Designing a nanobody against thioredoxin

The target is thioredoxin, a small redox protein that reduces disulfide bonds using a pair of active-site cysteines. Its sequence here, which may be one domain of the full protein, is: MMVNEIKNSQQFEQQVLNSANPVFVDFWAECCGPCRSVSPVVEELSTEYDGKVDFVKINVDENGELAQKYSVFSIPTITIFKNGEVVSQKVGASTKESFKTMIDSALS

The site takes in those cysteines, nearby loops and parts of the adjoining helices. The binder is a nanobody (VHH) with three variable loops, CDR1 to CDR3, and it starts as: QVQLQESGGGLVQPGGSLRLSCAASGSVGRFYGSGWYRQPPGKQREWVATIWGGGTTIYADSVKGRFAISRDNAKNTVYLQMNDLKPEDTAVYYCNAQDDNGDSWGQGTQVTVSS

Backbone model:
């Protein structure tokens, strides 16, 4: 399964705001060690929730205005969108189980 | 083991300028984000500006156009240039740096904007 990279506001609107599924958004940057440790966990989750939750990532160095709009001042930050609205946000690296709890809450 | 030291605070008249510095020392690695926060008297700490590892900067609406964050990697120092200061900018200013071990914070520097 694939974590799609959002590269501009048009893709964000199409893939996140207009999505029929909840969207798990990973805000990251190239030089971020904890972001790299989170990446394989997010890939596993994208397979486990295939068809139920969409997974995307957003580079804060390339998308500063999006990061600011959603109050992302530290990375990694995980934000879950549902019906175009933020329903959950978690700052910092975390465990797969913690992310599953966030996702399951958004699906209930 | 990263220590952050703020400097450059003080008393300034409305409309004036100050430049804050945040020097990092100790086990300094690559920071993937650095920023400034402030705590006005009797209020909670609020975000001011961030510079990401790739150089992108973002600002709180209340300071946009007046404040500029920058970084000198050779000196491991982050700056906040504050122009057109207003009494509302009075606060203790804290710098923050993000690395593989999490967030580090300085002790703060007082900025007072008053006649």
């Amino acid at each position: 399964m694939m974590v799609n990279e959002i590269k501009n506001s048009q893709q964000f609107e199409q893939q996140v705001l207009n999505s029929a599924n909840p969207v798990f958004v990973d805000f990251w940057a190239e030089c971020c060690g904890p972001c790299r440790s989170v990446s394989p966990v997010v890939e596993e989750l994208s397979t486990e929730y295939d068809g139920k939750v969409d997974f995307v990532k957003i580079n804060v160095d390339e998308n500063g205005e999006l990061a600011q709009k959603y109050s992302v001042f530290s990375i990694p930050t995980i934000t879950i969108f549902k019906n175009g609205e933020v329903v959950s946000q978690k700052v910092g690296a975390s465990t797969k189980e913690s992310f599953k709890t966030m996702i399951d809450s958004a699906l209930s | 083991q990263v220590q952050l030291q703020e400097s450059g605070g003080g008393l300034v008249q409305p409309g004036g300028s100050l430049r804050l510095s945040c020097a990092a020392s100790g086990s300094v690695g690559r920071f993937y984000g650095s920023g400034w926060y402030r705590q006005p008297p009797g209020k909670q700490r609020e975000w001011v500006a961030t510079i990401w590892g790739g150089g992108t900067t973002i600002y709180a609406d209340s300071v946009k156009g007046r404040f500029a964050i920058s970084r000198d990697n050779a000196k491991n120092t982050v700056y906040l240039q504050m122009n057109d200061l207003k009494p509302e900018d009075t606060a203790v200013y804290y710098c923050n740096a993000q690395d593989d071990n999490g967030d580090s914070w300085g002790q703060g520097t007082q900025v007072t904007v008053s006649s």

Numbering runs sequentially along each chain, not by an antibody scheme. On the target, the site spans Glu30 to Arg36 around the cysteines, Val60 and Asp61 in a loop, Gly64, Ala67 and Gln68 on a helix, and the loop from Ser71 to Ile75. At the start, binder Tyr32 lies against the cysteines, binder Trp52 sits among target Val60, Phe73, Ser74 and Ile75, and more of CDR2 meets target Asp61 and the helix. Nothing here is measured in an assay: the structures and all effects on binding are a model's predictions. Each mutant is made from the best design so far, the incumbent, and compared with it.

The first mutant combines Tyr32Arg, Asp99Tyr and Asp103Glu, and scores far below the starting design. Binder Tyr32 originally rests on target Cys31, Cys32, Pro34 and Ile75, while the two CDR3 aspartates only graze target Pro34 and Ser74. The mutant cannot be placed on the target with confidence. Putting a charge against that nonpolar patch is a plausible cause, but the three mutations cannot be separated.

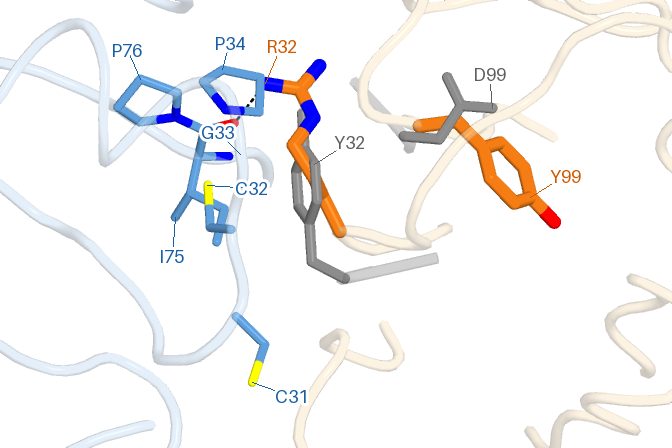
Tyr32Arg and Asp99Tyr near target Cys31, Cys32, Pro34 and Ile75, with old side chains in gray, new ones in orange and target residues in blue. Dashes in these pictures mark polar contacts in a single prediction; only those that persist from model to model count as bonds in the text.

Thr50Val, in CDR2, has a positive predicted effect and gives a new incumbent. Threonine hardly reaches target Phe73, whereas valine packs against it. Exchanging a hydroxyl for a methyl keeps the shape and probably offers the ring a better nonpolar partner. The neighbors shift too: binder Trp47 moves from target Gln68 to Ser71, binder Ile58 leaves target Gly64 for Ala67 and Val72, and binder Gln98 loses its hydrogen bond to target Ser74.

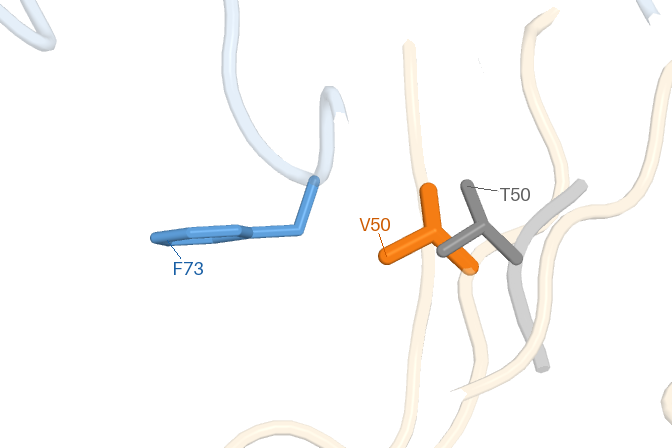
Thr50Val beside target Phe73.

Tyr32Asp scores far below the incumbent. The aspartate stays against target Cys31 and Cys32 and hydrogen-bonds to the Cys32 backbone, but it gives up the tyrosine's contacts with target Pro34 and Ile75. Elsewhere, binder Gln98 gains hydrogen bonds to target Ser74 and Ile75, and binder Tyr59 loses its backbone bond to target Gln68. The new polar contacts apparently cannot replace a broad ring covering a hydrophobic surface.

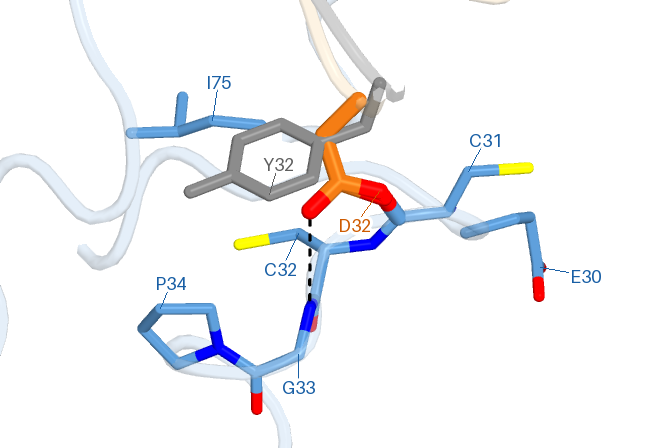
Tyr32Asp with target Cys31, Cys32, Pro34 and Ile75.

With Thr56Tyr the predicted effect is neutral, and the incumbent stays. This CDR2 threonine hydrogen-bonds to both the backbone and side chain of target Asp61. Tyrosine drops those bonds and lies across target Asp61, Glu62 and Gly64, while binder Lys64 comes away from target Gln68. Either wider packing offsets the lost bonds, or they contribute little to begin with.

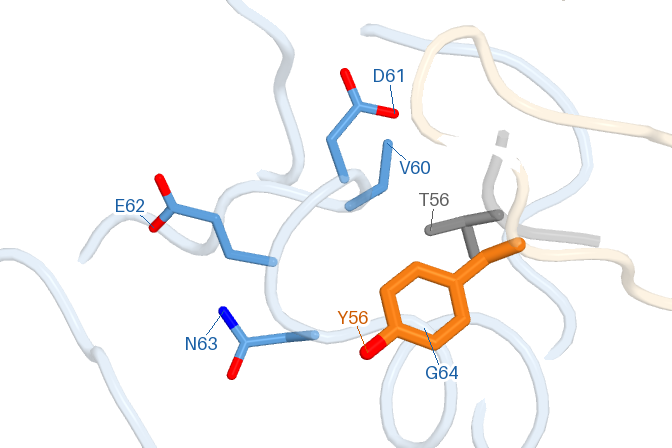
Thr56Tyr alongside target Asp61, Glu62 and Gly64.

The predicted effect of Asp100Trp, in CDR3, is negative. Aspartate forms a salt bridge with target Arg36 and a hydrogen bond to the backbone of target Gly33. Tryptophan replaces these with packing against target Cys31, Gly33 and Arg36. A carboxylate probably fits better here, since the start of a helix exposes backbone NH groups and the arginine adds a positive charge.

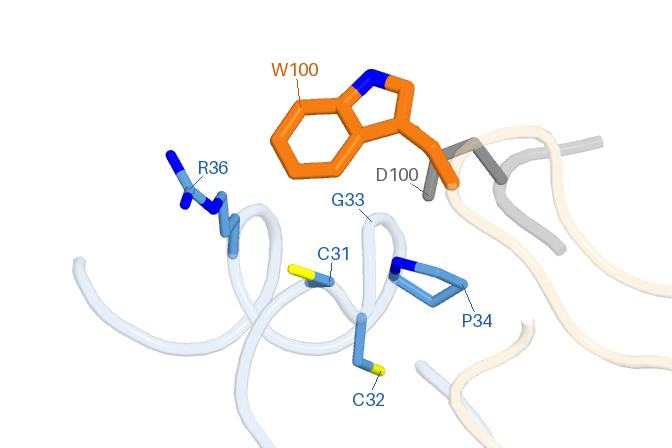
Asp100Trp near target Cys31, Gly33 and Arg36.

Ile58Arg scores above the incumbent and replaces it. The CDR2 isoleucine touches target Ala67, Gln68, Val72 and Phe73; arginine instead runs along target Gly64, Glu65 and Gln68, hydrogen-bonding to Gln68. Its long, polar side chain may suit this stretch of helix and the acidic Glu65. Other changes could matter as well: binder Trp47 returns from target Ser71 to Gln68, binder Gln98 regains target Ser74, and binder Val50 and Lys64 lose target Phe73 and Gln68, respectively.

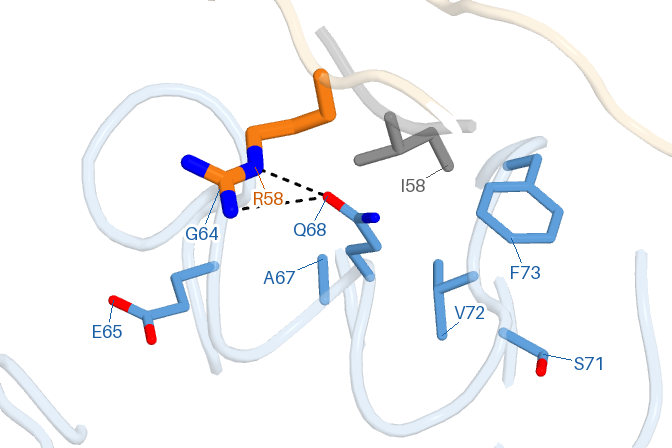
Ile58Arg with target Gly64, Glu65, Ala67, Gln68, Val72 and Phe73.

Trp52Phe, Arg58Ile and Gln98Glu together have a positive predicted effect, and all three are carried forward. Binder Phe52 keeps the tryptophan's contacts with target Val60, Phe73 and Ile75, though not Ser74 in this model. The restored Ile58 again meets target Ala67, Gln68, Val72 and Phe73, and binder Val50 and Trp47 recover target Phe73 and Ser71, respectively. In CDR3, Glu98 retains a hydrogen bond to target Ser74 but loses the glutamine's bonds to the target backbone at Phe73 and Ile75. Because position 58 simply reverts, the advance over the earlier Thr50Val design seems to come from position 52, position 98 or both.

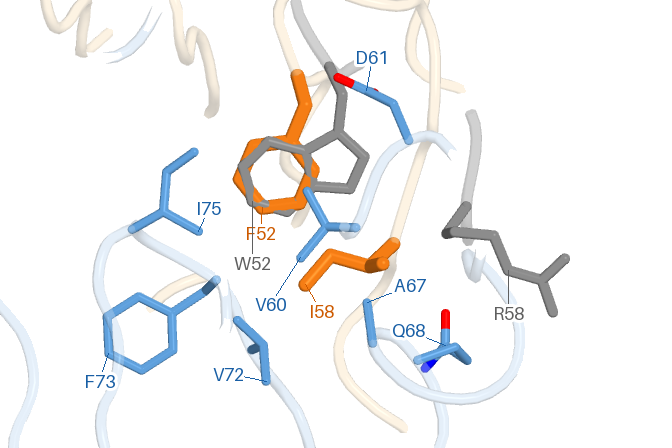
Trp52Phe and Arg58Ile among target Val60, Ala67, Gln68, Phe73 and Ile75.

Val50Glu has a strongly negative predicted effect. Valine sits against target Phe73, and with glutamate there is no dependable model of the complex. The likely problem is a charge buried beside an aromatic ring, where it would shed its water without finding a partner.

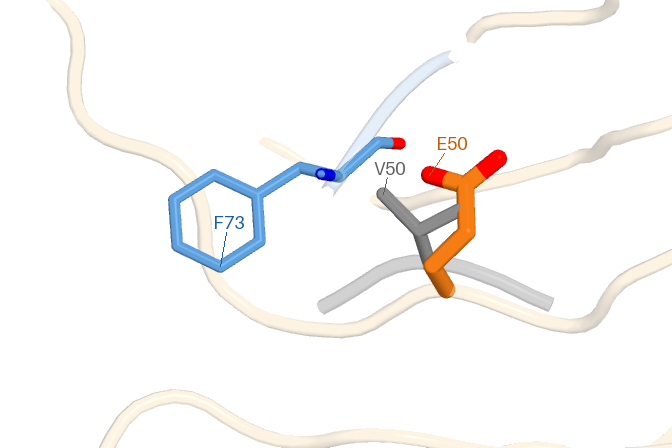
Val50Glu next to target Phe73.

Ile58Val scores about level with the incumbent and is not kept. Shorter by a carbon, valine still reaches target Ala67, Gln68 and Phe73 but misses Val72, and binder Trp47 loses target Ser71. These lost contacts appear to be dispensable.

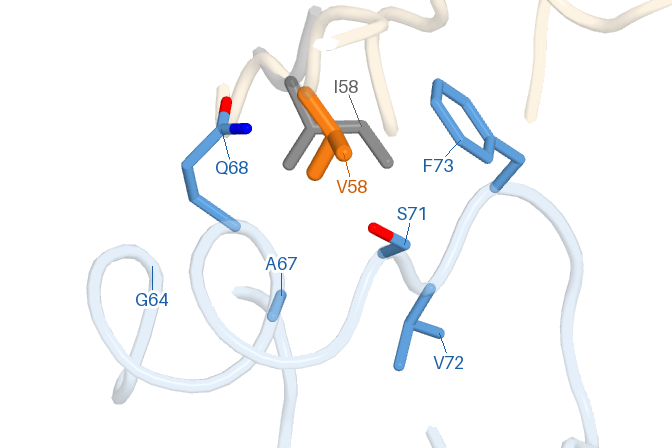
Ile58Val with target Ala67, Gln68, Val72 and Phe73.

At the same position, Ile58Phe scores far below the incumbent. Isoleucine fits between the target's helix and its Val72 and Phe73, whereas the mutant has no reliably predicted placement. Since the long but flexible arginine is accepted in an earlier design, the trouble may be the ring's width and rigidity more than size alone.

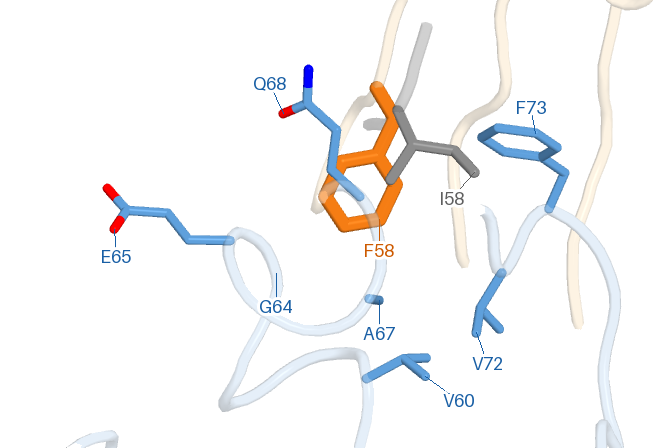
Ile58Phe with target Gly64, Ala67, Gln68, Val72 and Phe73.

Arg30Tyr, in CDR1, scores above the incumbent and takes its place. Both side chains lie against target Cys31, so the contacts do not explain the gain. An uncharged ring may simply be a better neighbor for cysteine sulfur.

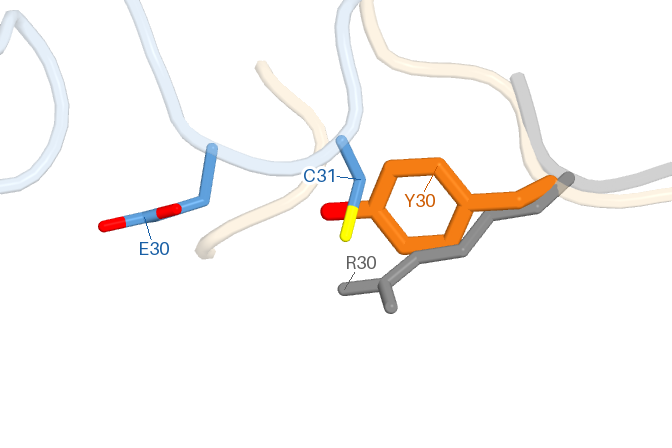
Arg30Tyr beside target Glu30 and Cys31.

For Gly53Met, the predicted effect is large and negative. The CDR2 glycine only brushes target Asp61, while methionine extends to target Glu30 and Cys31. Added contact evidently does not guarantee improvement. A side chain here may crowd the interface or strain a turn that relies on glycine's backbone freedom.

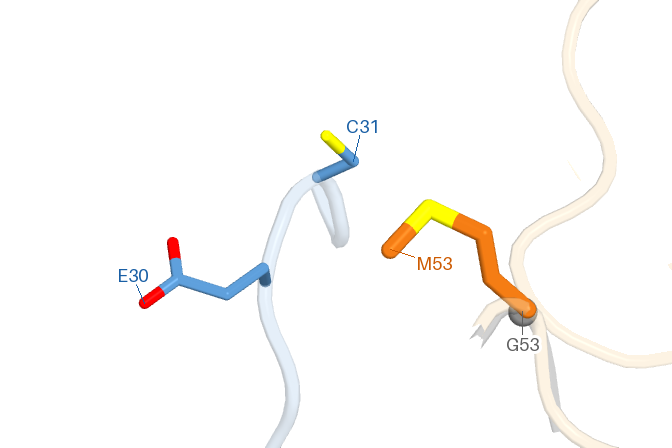
Gly53Met near target Glu30 and Cys31.

Phe52Tyr scores below the incumbent. In the incumbent, the phenylalanine is surrounded by target Val60, Phe73, Ser74 and Ile75. Tyrosine keeps Val60 and Ile75 and hydrogen-bonds to the target backbone at Val72 and Ser74, but no longer packs against Phe73 or Ser74. Accommodating the hydroxyl seems to cost more than its bonds return.

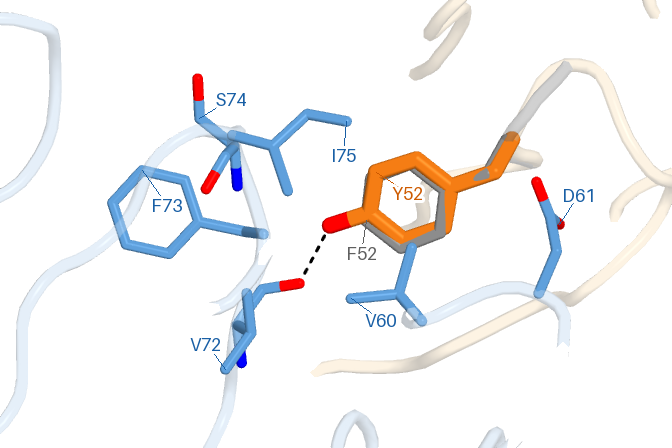
Phe52Tyr among target Val60, Val72, Phe73, Ser74 and Ile75.

Thr56Met has a negative predicted effect. Threonine's hydrogen bonds to target Val60 and Asp61 give way to packing against target Asp61 and Gly64, and binder Phe52 loses target Ile75. Tyrosine gives up hydrogen bonds here without penalty, so the disturbance at Phe52 may be the better explanation.

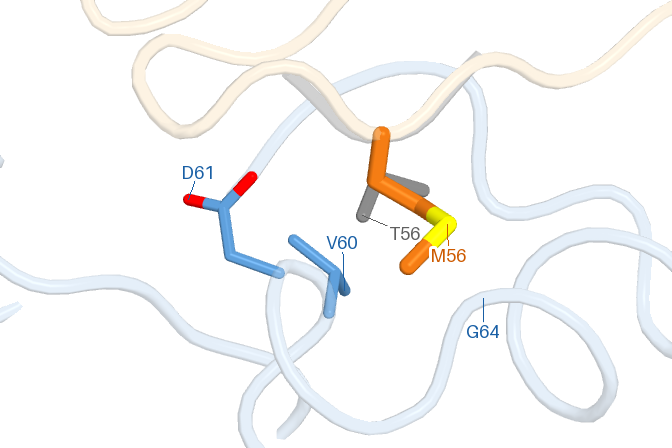
Thr56Met with target Val60, Asp61 and Gly64.

The Gly53Tyr mutant scores far below the incumbent. Where glycine just skims target Asp61, tyrosine leans on target Cys31. Binder Glu98 gains packing with target Ser74, but binder Trp47 and Phe52 lose target Ser71 and Ile75, respectively, and binder Thr56 loses its bond to the target Val60 backbone. This suggests that making room for the ring unsettles the surrounding interface.

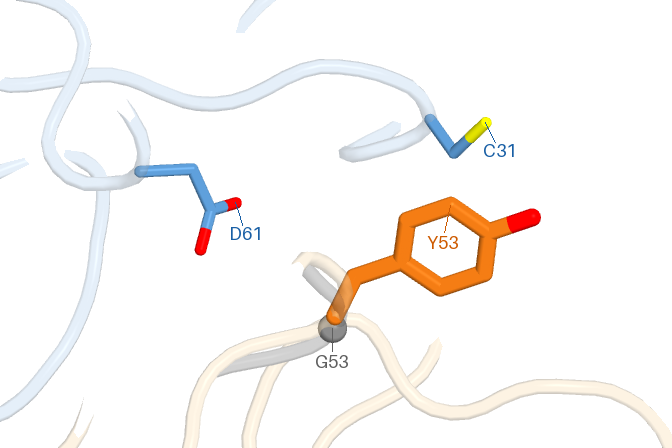
Gly53Tyr near target Cys31 and Asp61.

Thr56Ala leaves the prediction essentially unchanged, so threonine stays. Alanine has only glancing contact with target Val60, Asp61 and Gly64, and none of threonine's hydrogen bonds. However convincing those bonds look in the structure, they seem to add little to predicted binding, perhaps because water can satisfy the same groups.

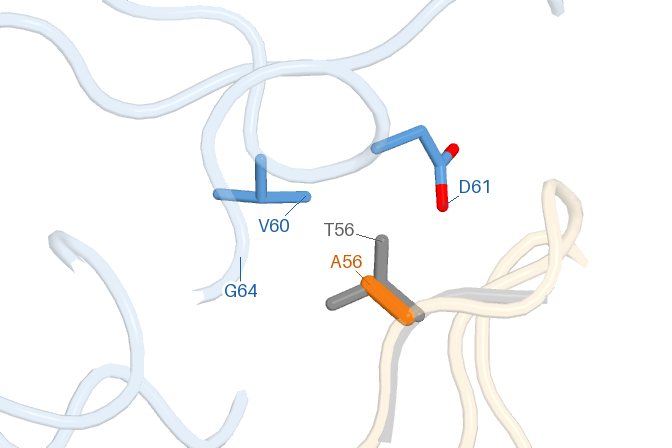
Thr56Ala with target Val60, Asp61 and Gly64.

Combining Tyr32Leu, Gly54Arg and Thr56Arg gives a strongly negative predicted effect. In the incumbent, binder Tyr32 covers target Cys32, Pro34 and Ile75, and binder Gly54 and Thr56 hydrogen-bond to target Asp61. The mutant yields no trustworthy complex, even though arginines might seem a match for that aspartate. Losing the ring or crowding CDR2 could be responsible, and no single mutation can be blamed.

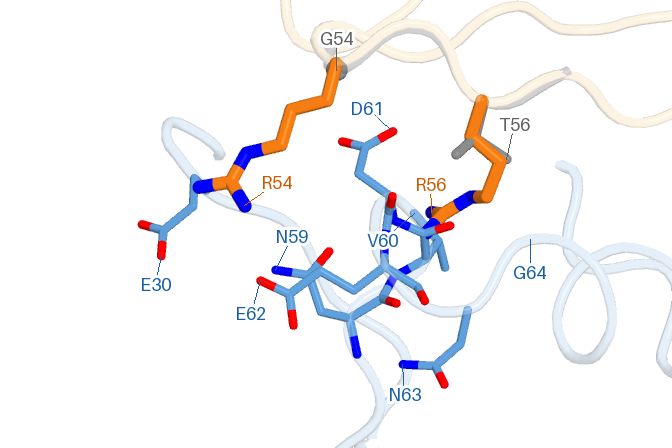
Thr56Arg and Gly54Arg, with the mutant laid onto the earlier design's pose, near target Glu30, Val60, Asp61 and Glu62.

Phe52Leu scores far below the incumbent. The ring's contacts with target Val60, Phe73, Ser74 and Ile75 cannot be compared with leucine's, because the mutant's position on the target is uncertain. Leucine is also hydrophobic, which suggests that this spot needs the size and flat face of an aromatic ring.

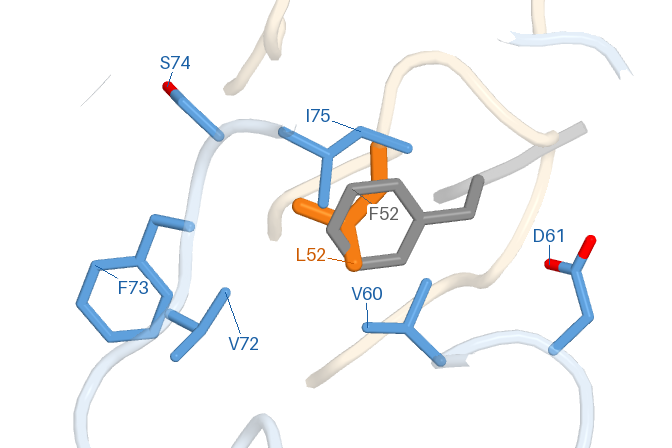
Phe52Leu among target Val60, Phe73, Ser74 and Ile75.

The predicted effect of Gly53His is negative. Like glycine, histidine scarcely meets target Asp61, so the contacts offer no explanation. The penalty is milder than for methionine or tyrosine, but it fits the same apparent preference for glycine.

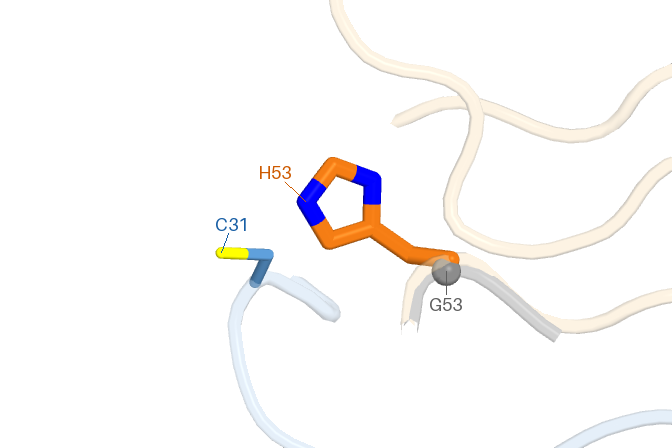
Gly53His beside target Cys31.

The best design overall is the incumbent established by Arg30Tyr. It differs from the start by Arg30Tyr, Thr50Val, Trp52Phe and Gln98Glu, scores far above it, and has a confidently predicted interface. Its sequence is: QVQLQESGGGLVQPGGSLRLSCAASGSVGYFYGSGWYRQPPGKQREWVAVIFGGGTTIYADSVKGRFAISRDNAKNTVYLQMNDLKPEDTAVYYCNAEDDNGDSWGQGTQVTVSS

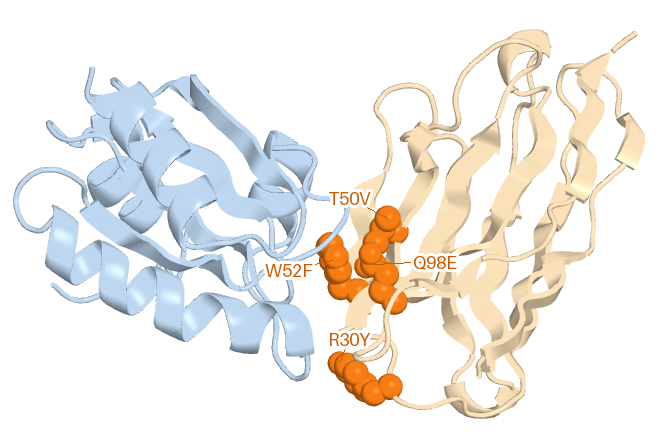
The whole final complex, with the target in pale blue, the binder in pale orange and the side chains that differ from the start as orange spheres.

Against this target, the predictions favor a nonpolar center with polar contacts around it. Binder position 32 is best served by an aromatic ring over target Cys32, Pro34 and Ile75, and position 52 by a ring among target Val60, Phe73 and Ile75. Phenylalanine or tryptophan works at 52, tyrosine does less well and leucine much less well. Valine is favored at binder position 50, against target Phe73, and tyrosine at position 30, beside target Cys31.

Around that center, the predictions favor aspartate at binder position 100 for target Gly33 and Arg36, and accept glutamate or glutamine at 98 for target Ser74. Binder position 58 takes isoleucine or valine, and arginine in the one background tried. Position 56 tolerates threonine, alanine or tyrosine, but methionine carries a cost. The changes to avoid, by these predictions, are a charge at binder position 32 or 50, a phenyl ring at 58, tryptophan in place of the acid at 100, and a bulky side chain in place of the glycine at 53.